Biochemist: How does an antibody grip a surface crowded with positive charge? The target, a MoaD/ThiS family protein from unclassified Spirochaetota, offers a site where arginines surround a tryptophan.

The target reads: MRREINITIKYYSGIARELGLEGYDSAKGVVLTVRAGTRLRTVLRRAGLRRLARYSYFRGGERISAWRVLKDRDEVSCLKPSGGG

The starting Fv reads: VH: DVQLQESGPSLVKPSQTLSLTCSVTGDSIANKDWSWIRKFPGNRLEYMGYVDVDDDTLYNPSLKSRISITRDTSKNQYYLDLNSVTTEDTATYYCANAPLDYWGQGTLVTVSA VL: DIVLTQSPATLSVTPGNSVSLSCRASQSVSDSLHWYQQKSHESPRLLIKYASSRESGIPSRFRGRGRGTRFRLSINSVETEDFGMYFCQQLLMEPFTFGGGTKLEIK

Folding the sequences together gives this model.
């Protein structure tokens, strides 16, 4: 039904700097419009992120994988895992 | 609809390299991520790894440096190479998209002297 | 690796009765757990995504539930076409491990 959705990605652990995001505001994150059915991986690759298994992703306080299909108004936090992996 | 078909030898000798091809029709492989899975005798499934749209790979650590997954977008095919096989590698091998929405028919590979 | 333990290994049922299959994870996988059916001489077929979302074309008699470490697949009023193997798979942390399977067979 809905063809486009709005989502927010918040980058932590210095990821926004590594991606070269000018003017990044950690309080707002990056707000994007994408097609319904888009996976988190697709958005992250478009932003320049690679080797996606090396990061942790959270939505609503729950860990999710980058394979997850996004929903309208999703806010996803992207972090580097703490400590030795 | 997308169709996947495994092809390659059904018999491989120990110590050789097992090489399989997955031919994909109905979509371009350039736009998705692609997996290999195998099923051992006794019905145990093992996720072997994937290759993504950027040619980055992730492999099951149990396979370590023995596994290679590659692709050729001009042929719309992707490949499995498994080095130094033993009889323990006898299995039915499946290609599938990641994260496994649709699977090929599978091909039995027997490793035997 | 996250270990998934399925029980029972074999479940015998008369068509028309209902069953429940168990999958237990060694650590939380949130809701990132899928269920597959594999009939003899066929490839696996995705039934349930993310613990509870039926894949398109899957009959409503298949229902998934669970979160964290304990998951169940229920089949209400089993039909003769439902016999075969059932596998769970976690998709939270690579490698995406599978359970050992439950064989659903006719009593």
């Amino acid at each position: 039904m809905r063809r486009e959705i709005n989502i927010t990605i918040k980058y932590y652990s210095g990821i926004a700097r590594e991606l070269g995001l000018e003017g990044y505001d950690s309080a707002k994150g990056v707000v994007l419009t994408v097609r319904a059915g888009t996976r988190l991986r697709t958005v992250l690759r478009r932003a320049g992120l690679r080797r996606l298994a090396r990061y942790s992703y959270f939505r609503g306080g729950e860990r999710i994988s980058a394979w997850r299909v996004l929903k309208d108004r999703d806010e996803v936090s992207c972090l580097k895992p703490s400590g030795g992996g | 609809d997308v169709q996947l078909q495994e092809s390659g030898p059904s018999l491989v000798k120990p110590s050789q390299t097992l090489s399989l091809t997955c031919s994909v029709t109905g979509d371009s492989i350039a736009n998705k991520d692609w997996s290999w899975i195998r099923k051992f005798p006794g019905n145990r499934l093992e996720y072997m790894g994937y290759v993504d749209v950027d040619d980055d790979t992730l492999y099951n650590p149990s396979l370590k440096s023995r596994i290679s997954i590659t692709r050729d977008t001009s042929k719309n095919q992707y490949y499995l190479d498994l080095n130094s096989v033993t009889t323990e590698d006898t299995a039915t091998y499946y290609c599938a998209n990641a994260p496994l929405d649709y699977w090929g028919q599978g091909t039995l590979v027997t490793v035997s002297a | 690796d996250i270990v998934l333990t399925q029980s029972p290994a074999t479940l015998s049922v008369t068509p028309g009765n209902s069953v429940s299959l168990s999958c237990r994870a060694s650590q939380s996988v949130s809701d990132s757990l899928h269920w597959y059916q594999q009939k003899s001489h066929e490839s696996p077929r995705l039934l349930i995504k993310y613990a509870s979302s039926r894949e398109s074309g899957i009959p409503s008699r298949f229902r998934g539930r669970g979160r964290g470490t304990r998951f169940r697949l229920s089949i209400n009023s089993v039909e003769t076409e439902d016999f075969g193997m059932y596998f769970c798979q976690q998709l939270l942390m690579e490698p995406f491990t599978f359970g050992g399977g439950t064989k659903l067979e006719i009593k």

Structural biologist: Arginine can pair with carboxylates or lie against aromatic rings, while tryptophan invites nonpolar packing. All the structures and binding outcomes here are predictions, not measurements. Numbering is sequential along each chain, and binder residues are marked heavy or light. At the start, heavy-chain aspartates meet target R39, R41, R45 and R50, both chains pack around W67, and the light chain follows the loop from E62 to R68.

Biochemist: Take heavy D52Q. The CDR-H2 aspartate lies against helical target R45 and forms a salt bridge with it.

Structural biologist: That mutant is far inferior to the starting design by the score, and has no reliable pose. Glutamine drops the charge and adds length; either could matter.

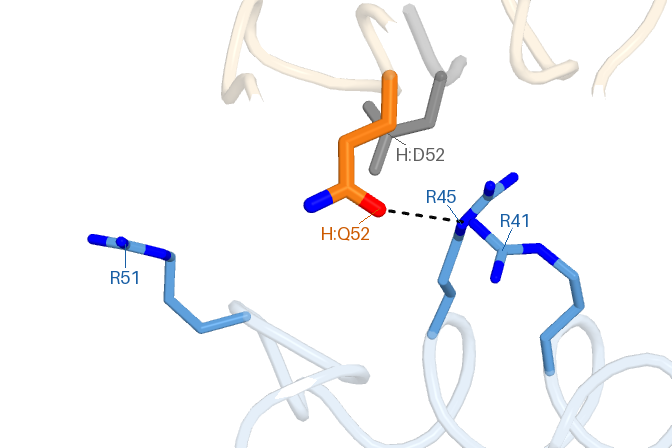
Heavy D52Q with target R41, R45 and R51; close-ups show the old side chain gray, the new one orange and target residues blue. Here and below, any dashes link polar atoms that lie close in one sampled model; the text goes by what most predictions agree on, which may be fewer bonds.

Biochemist: What about light S32E, in CDR-L1? The serine only grazes target R68.

Structural biologist: By the score it is superior, and it becomes the incumbent. The glutamate bridges to R68, packs against target I64 and S65, and hydrogen-bonds to both side chain and backbone of S65. Neighboring contacts shift too, but the likely gain is a carboxylate that reaches charged and polar partners at once.

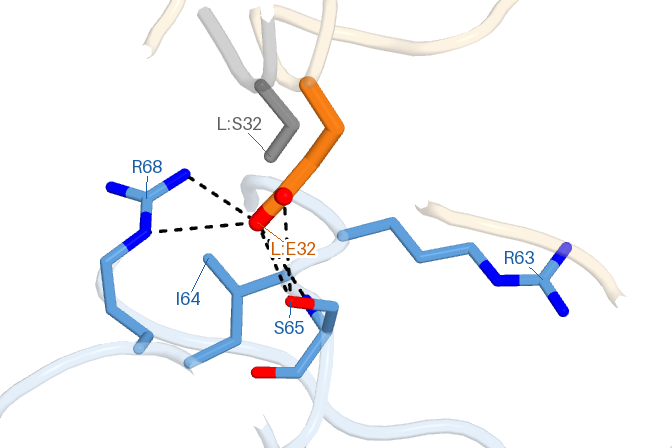
Light S32E with target R63, I64, S65 and R68.

Biochemist: Heavy D33I replaces a CDR-H1 aspartate that pairs with target R41 and R45 and touches W67.

Structural biologist: The result is inferior by the score. Isoleucine packs on R41 and W67 but cannot balance a charge. CDR-H2 aspartates pick up those arginines, apparently without compensating, and heavy D101 loses its bridge to target R39.

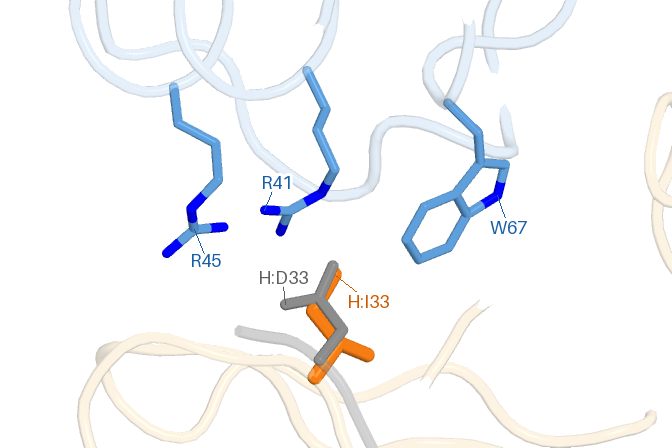
Heavy D33I with target R41, R45 and W67.

Biochemist: And light L92V? This CDR-L3 leucine rests on target R63, I64 and S65.

Structural biologist: It is inferior to the incumbent by the score. The pose shifts, valine meets R68 instead, and light E32 loses a hydrogen bond to S65. Leucine's reach probably helps seat this loop.

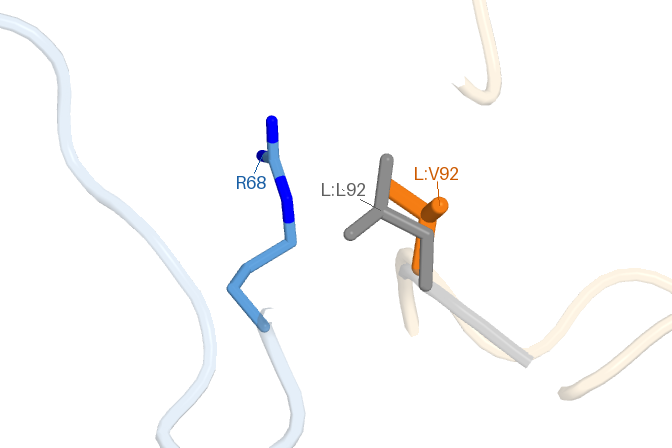
Light L92V with target R68, the old binder laid onto the new pose.

Biochemist: Now heavy D33F, light D31E and light L91T together. Heavy D33 holds target R41, R45 and W67; light D31 pairs with R68 but sits near the like-charged E62; light L91 packs on W67.

Structural biologist: The score puts this mutant far below the incumbent, and its placement is uncertain. Losing the heavy D33 charge is a plausible cause, given the isoleucine result, but the substitutions cannot be separated.

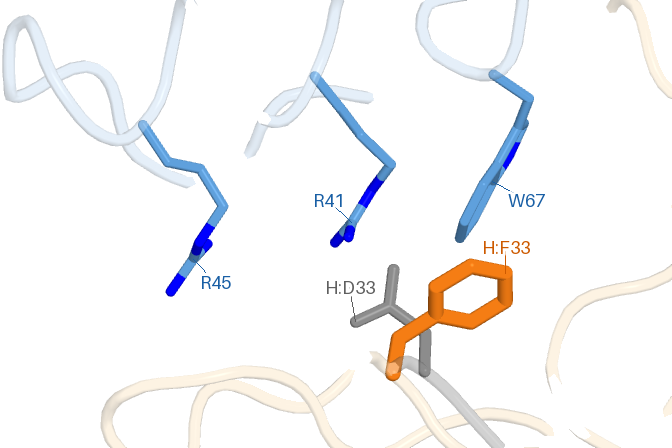
Heavy D33F with target R41, R45 and W67.

Biochemist: Light S30Y changes a CDR-L1 serine that hydrogen-bonds to the backbone of target R63.

Structural biologist: Tyrosine is superior by the score and joins light E32 in the incumbent. It trades that bond for packing on target E62 and R63, whose long side chains presumably give a flat ring something to lie against.

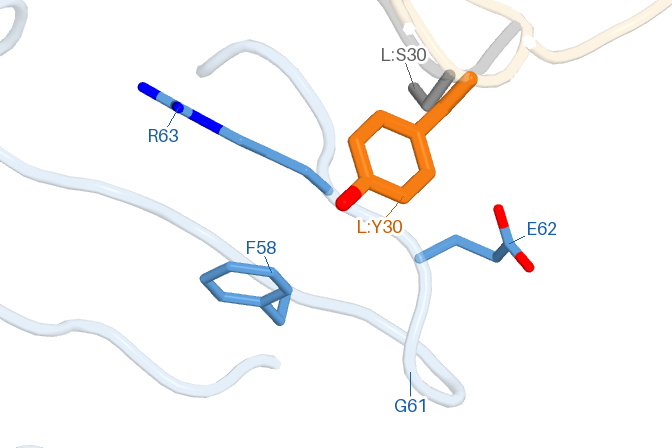
Light S30Y with target F58, G61, E62 and R63.

Biochemist: Consider heavy Y50N, D54I and D101E combined. The tyrosine packs on target W67, D54 lies against R50 in a salt bridge, and D101, in CDR-H3, pairs with R39.

Structural biologist: Together they are far inferior by the score. Glutamate keeps the R39 bridge, but asparagine leaves W67 and isoleucine merely brushes target R45 and R50. Even light E32 loses R68. Giving up both a ring and a charge may explain it, though no substitution is isolated.

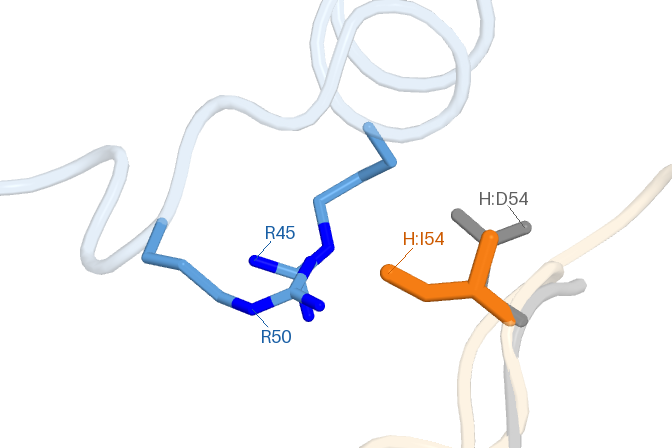
Heavy D54I with target R45 and R50, the old binder laid onto the new pose.

Biochemist: How does light L92V fare with light Y30 present? The leucine still covers target R63 through S65.

Structural biologist: Here it is far inferior by the score. Valine touches R63 and makes a backbone hydrogen bond to it, but misses I64 and S65, and light M93 leaves R63. In both backgrounds, the shorter, beta-branched side chain seems unable to span the loop.

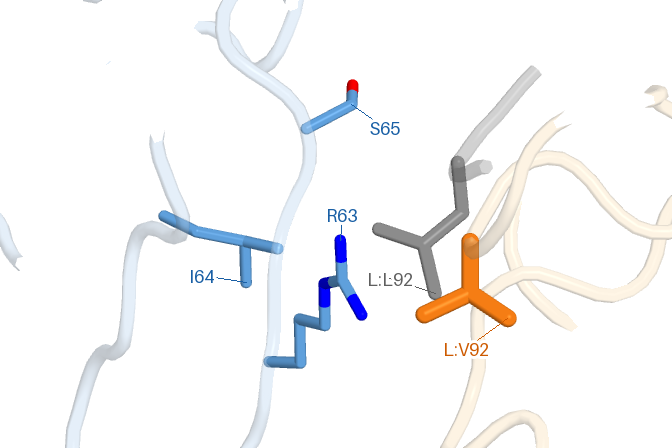
Light L92V with target R63, I64 and S65.

Biochemist: Light E32D keeps the charge. The glutamate engages target I64, S65 and R68.

Structural biologist: By the score, aspartate is inferior. One methylene shorter, it just skims S65, with neither the hydrogen bonds nor the salt bridge. Charge appears to help only if it reaches its partners.

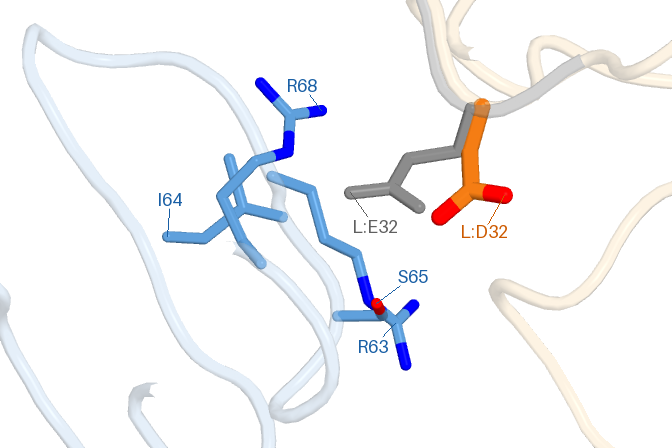
Light E32D with target R63, I64, S65 and R68.

Biochemist: Light Y50F removes the hydroxyl from a CDR-L2 tyrosine lying against target R68.

Structural biologist: This mutant comes out far inferior by the score. Phenylalanine still packs on R68, so the contacts do not explain the drop.

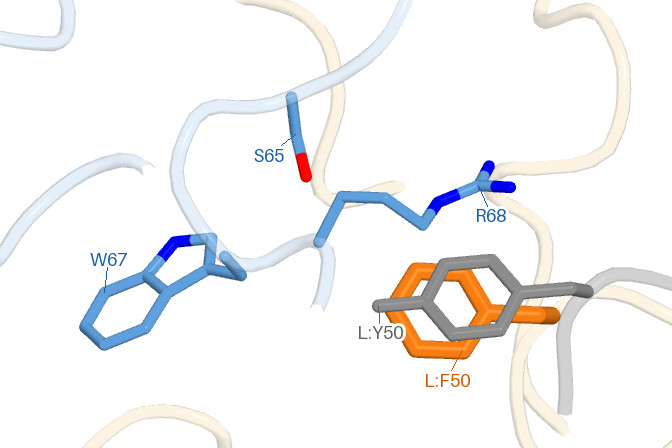
Light Y50F with target S65, W67 and R68.

Biochemist: What of light Y30Q, where the ring sits on target E62 and R63?

Structural biologist: Glutamine is far inferior by the score. It keeps E62 but loses R63, while light E32 slips off target I64 and light L92 off S65. With serine also trailing tyrosine, the ring's broad face looks like the useful feature.

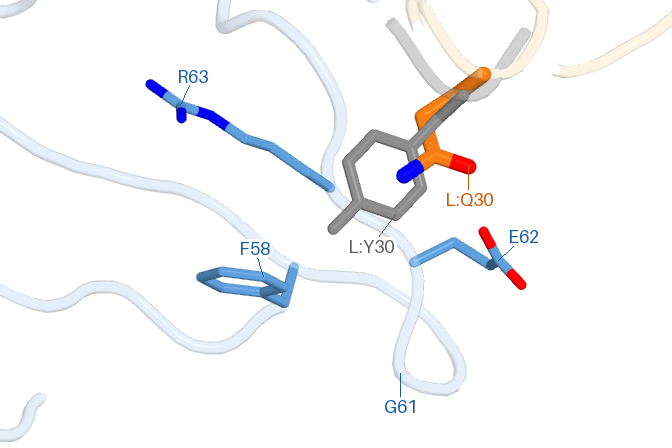
Light Y30Q with target F58, G61, E62 and R63.

Biochemist: Take heavy D54W, heavy A98Y and light E32L. The aspartate pairs with target R50, the CDR-H3 alanine packs on W67, and the glutamate holds I64, S65 and R68.

Structural biologist: The combination is far inferior by the score, with no dependable binding geometry. It removes acids facing arginines and adds bulk beside W67; any of that could be responsible.

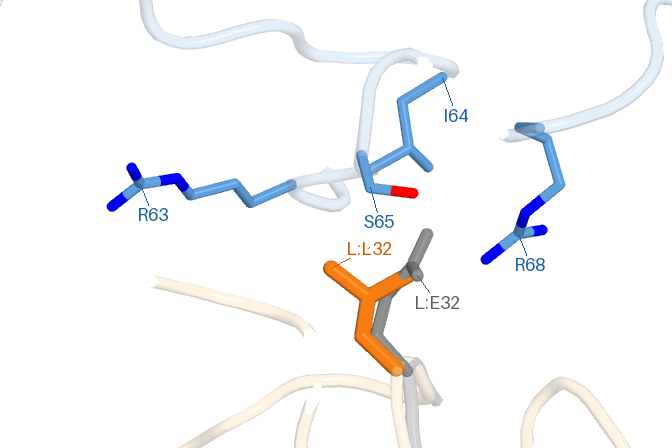
Light E32L with target R63, I64, S65 and R68, the mutant laid onto the earlier design's pose.

Biochemist: Light Y50W puts a larger ring in place of the tyrosine on target R68.

Structural biologist: By the score, it is far inferior. Tryptophan touches W67 as well as R68, although light L92 loses target S65. Since phenylalanine also falls short, tyrosine's particular shape and hydroxyl may matter, but the contacts do not show how.

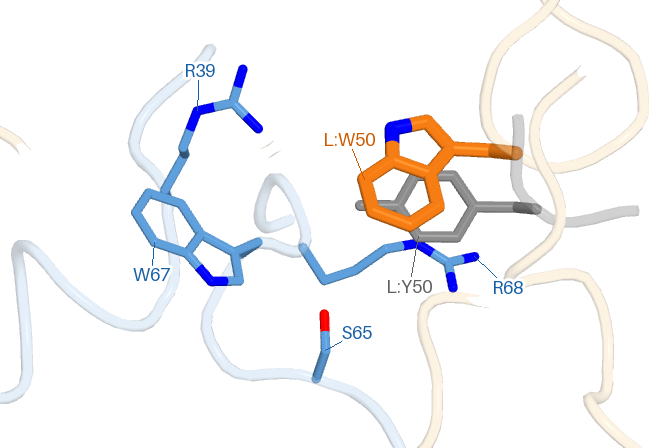
Light Y50W with target R39, S65, W67 and R68.

Biochemist: And heavy D56W? That CDR-H2 aspartate has only glancing contact with target R50 and R51.

Structural biologist: The score rates it far inferior to the incumbent. The indole packs on R51, but across the interface light E32 and L92 lose packing on the I64–S65 stretch. Bulk may tilt the antibody, and an acid disappears from a positive patch.

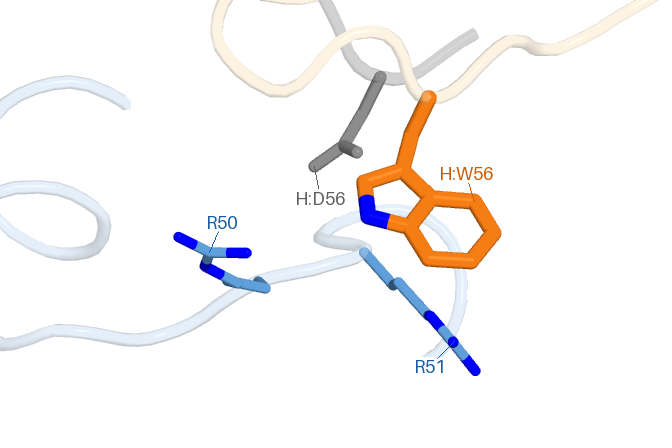
Heavy D56W with target R50 and R51.

Biochemist: Light D31E, alone this time, lengthens an acid paired with target R68.

Structural biologist: It is inferior by the score. The salt bridge survives, but neighboring light E32 stops packing on target S65. Extra length may disturb that neighbor while adding no partner.

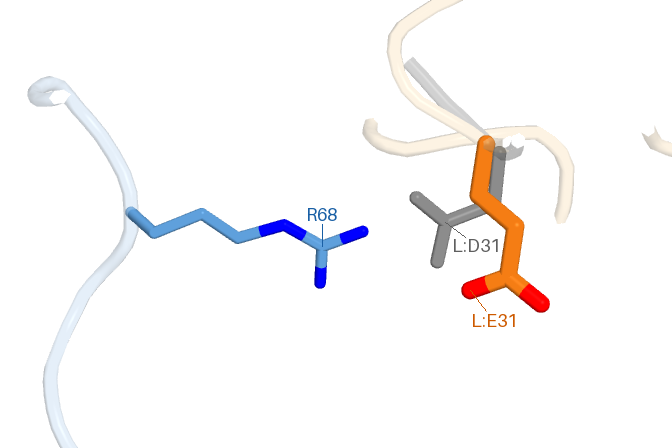
Light D31E with target R68.

Biochemist: Now heavy D52G, heavy D56E and light L91N. In the incumbent all are marginal contacts: D52 with target R41 and R45, D56 with R50 and R51, and L91 with S65 and W67.

Structural biologist: This mutant is superior by the score and takes over as incumbent. Heavy E56 bridges to R45 and hydrogen-bonds to the R51 backbone, and heavy V53 gains a backbone hydrogen bond to R45. Glycine has no steady contact, asparagine remains marginal, and some packing on R50, R63 and S65 goes. Glutamate may take over the R45 pairing heavy D52 had at the start, which the glutamine mutant gave up without adding another acid. Still, no single substitution can be credited.

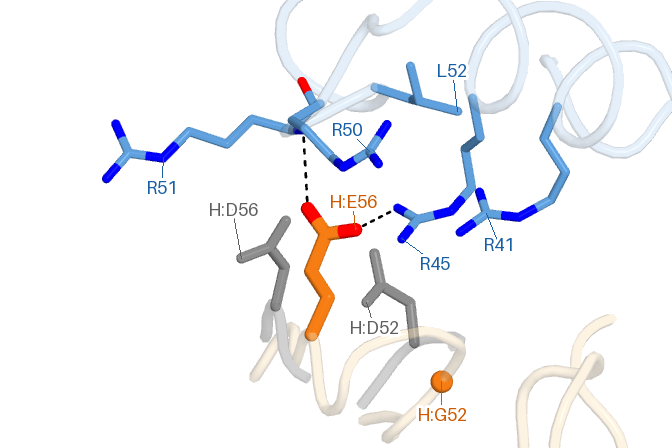
Heavy D56E and D52G with target R41, R45, R50, R51 and L52.

Biochemist: Which design is best overall?

Structural biologist: That one, carrying light S30Y, S32E and L91N with heavy D52G and D56E. It is far superior to the start by the score, and its interface is predicted with confidence.

Its sequence is: VH: DVQLQESGPSLVKPSQTLSLTCSVTGDSIANKDWSWIRKFPGNRLEYMGYVGVDDETLYNPSLKSRISITRDTSKNQYYLDLNSVTTEDTATYYCANAPLDYWGQGTLVTVSA VL: DIVLTQSPATLSVTPGNSVSLSCRASQSVYDELHWYQQKSHESPRLLIKYASSRESGIPSRFRGRGRGTRFRLSINSVETEDFGMYFCQQNLMEPFTFGGGTKLEIK

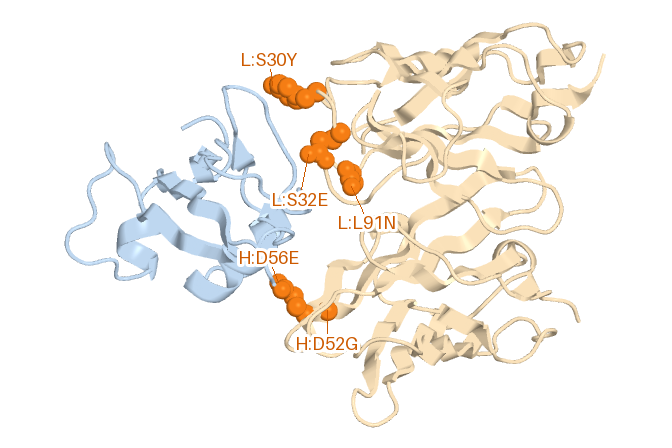
The whole final complex, with the target pale blue, the binder pale orange and side chains that differ from the start as orange spheres.

Biochemist: So what does this target want from a binder?

Structural biologist: The predictions favor acids placed to reach its arginines: heavy D33 for R41, heavy D54 and E56 for R45 and R50, heavy D101 for R39, and light D31 and E32 for R68. Length matters, with aspartate preferred at light 31 and glutamate at light 32, where it also bonds to target S65.

In the final model, target W67 is cradled by heavy D33, Y50, A98 and P99 and light F96, with a hydrogen bond from light E94. Along the target's E62–R68 loop, the predictions favor tyrosines at light 30 and 50 and leucine at light 92, while framework light R67 pairs with target E62.

They argue against swapping the acids at heavy 33 or 56 for hydrophobic residues, shortening light 32 or 92, and treating aromatic rings as interchangeable at light 50. A new contact is a poor bargain when it comes with a looser hold on the loop around target S65.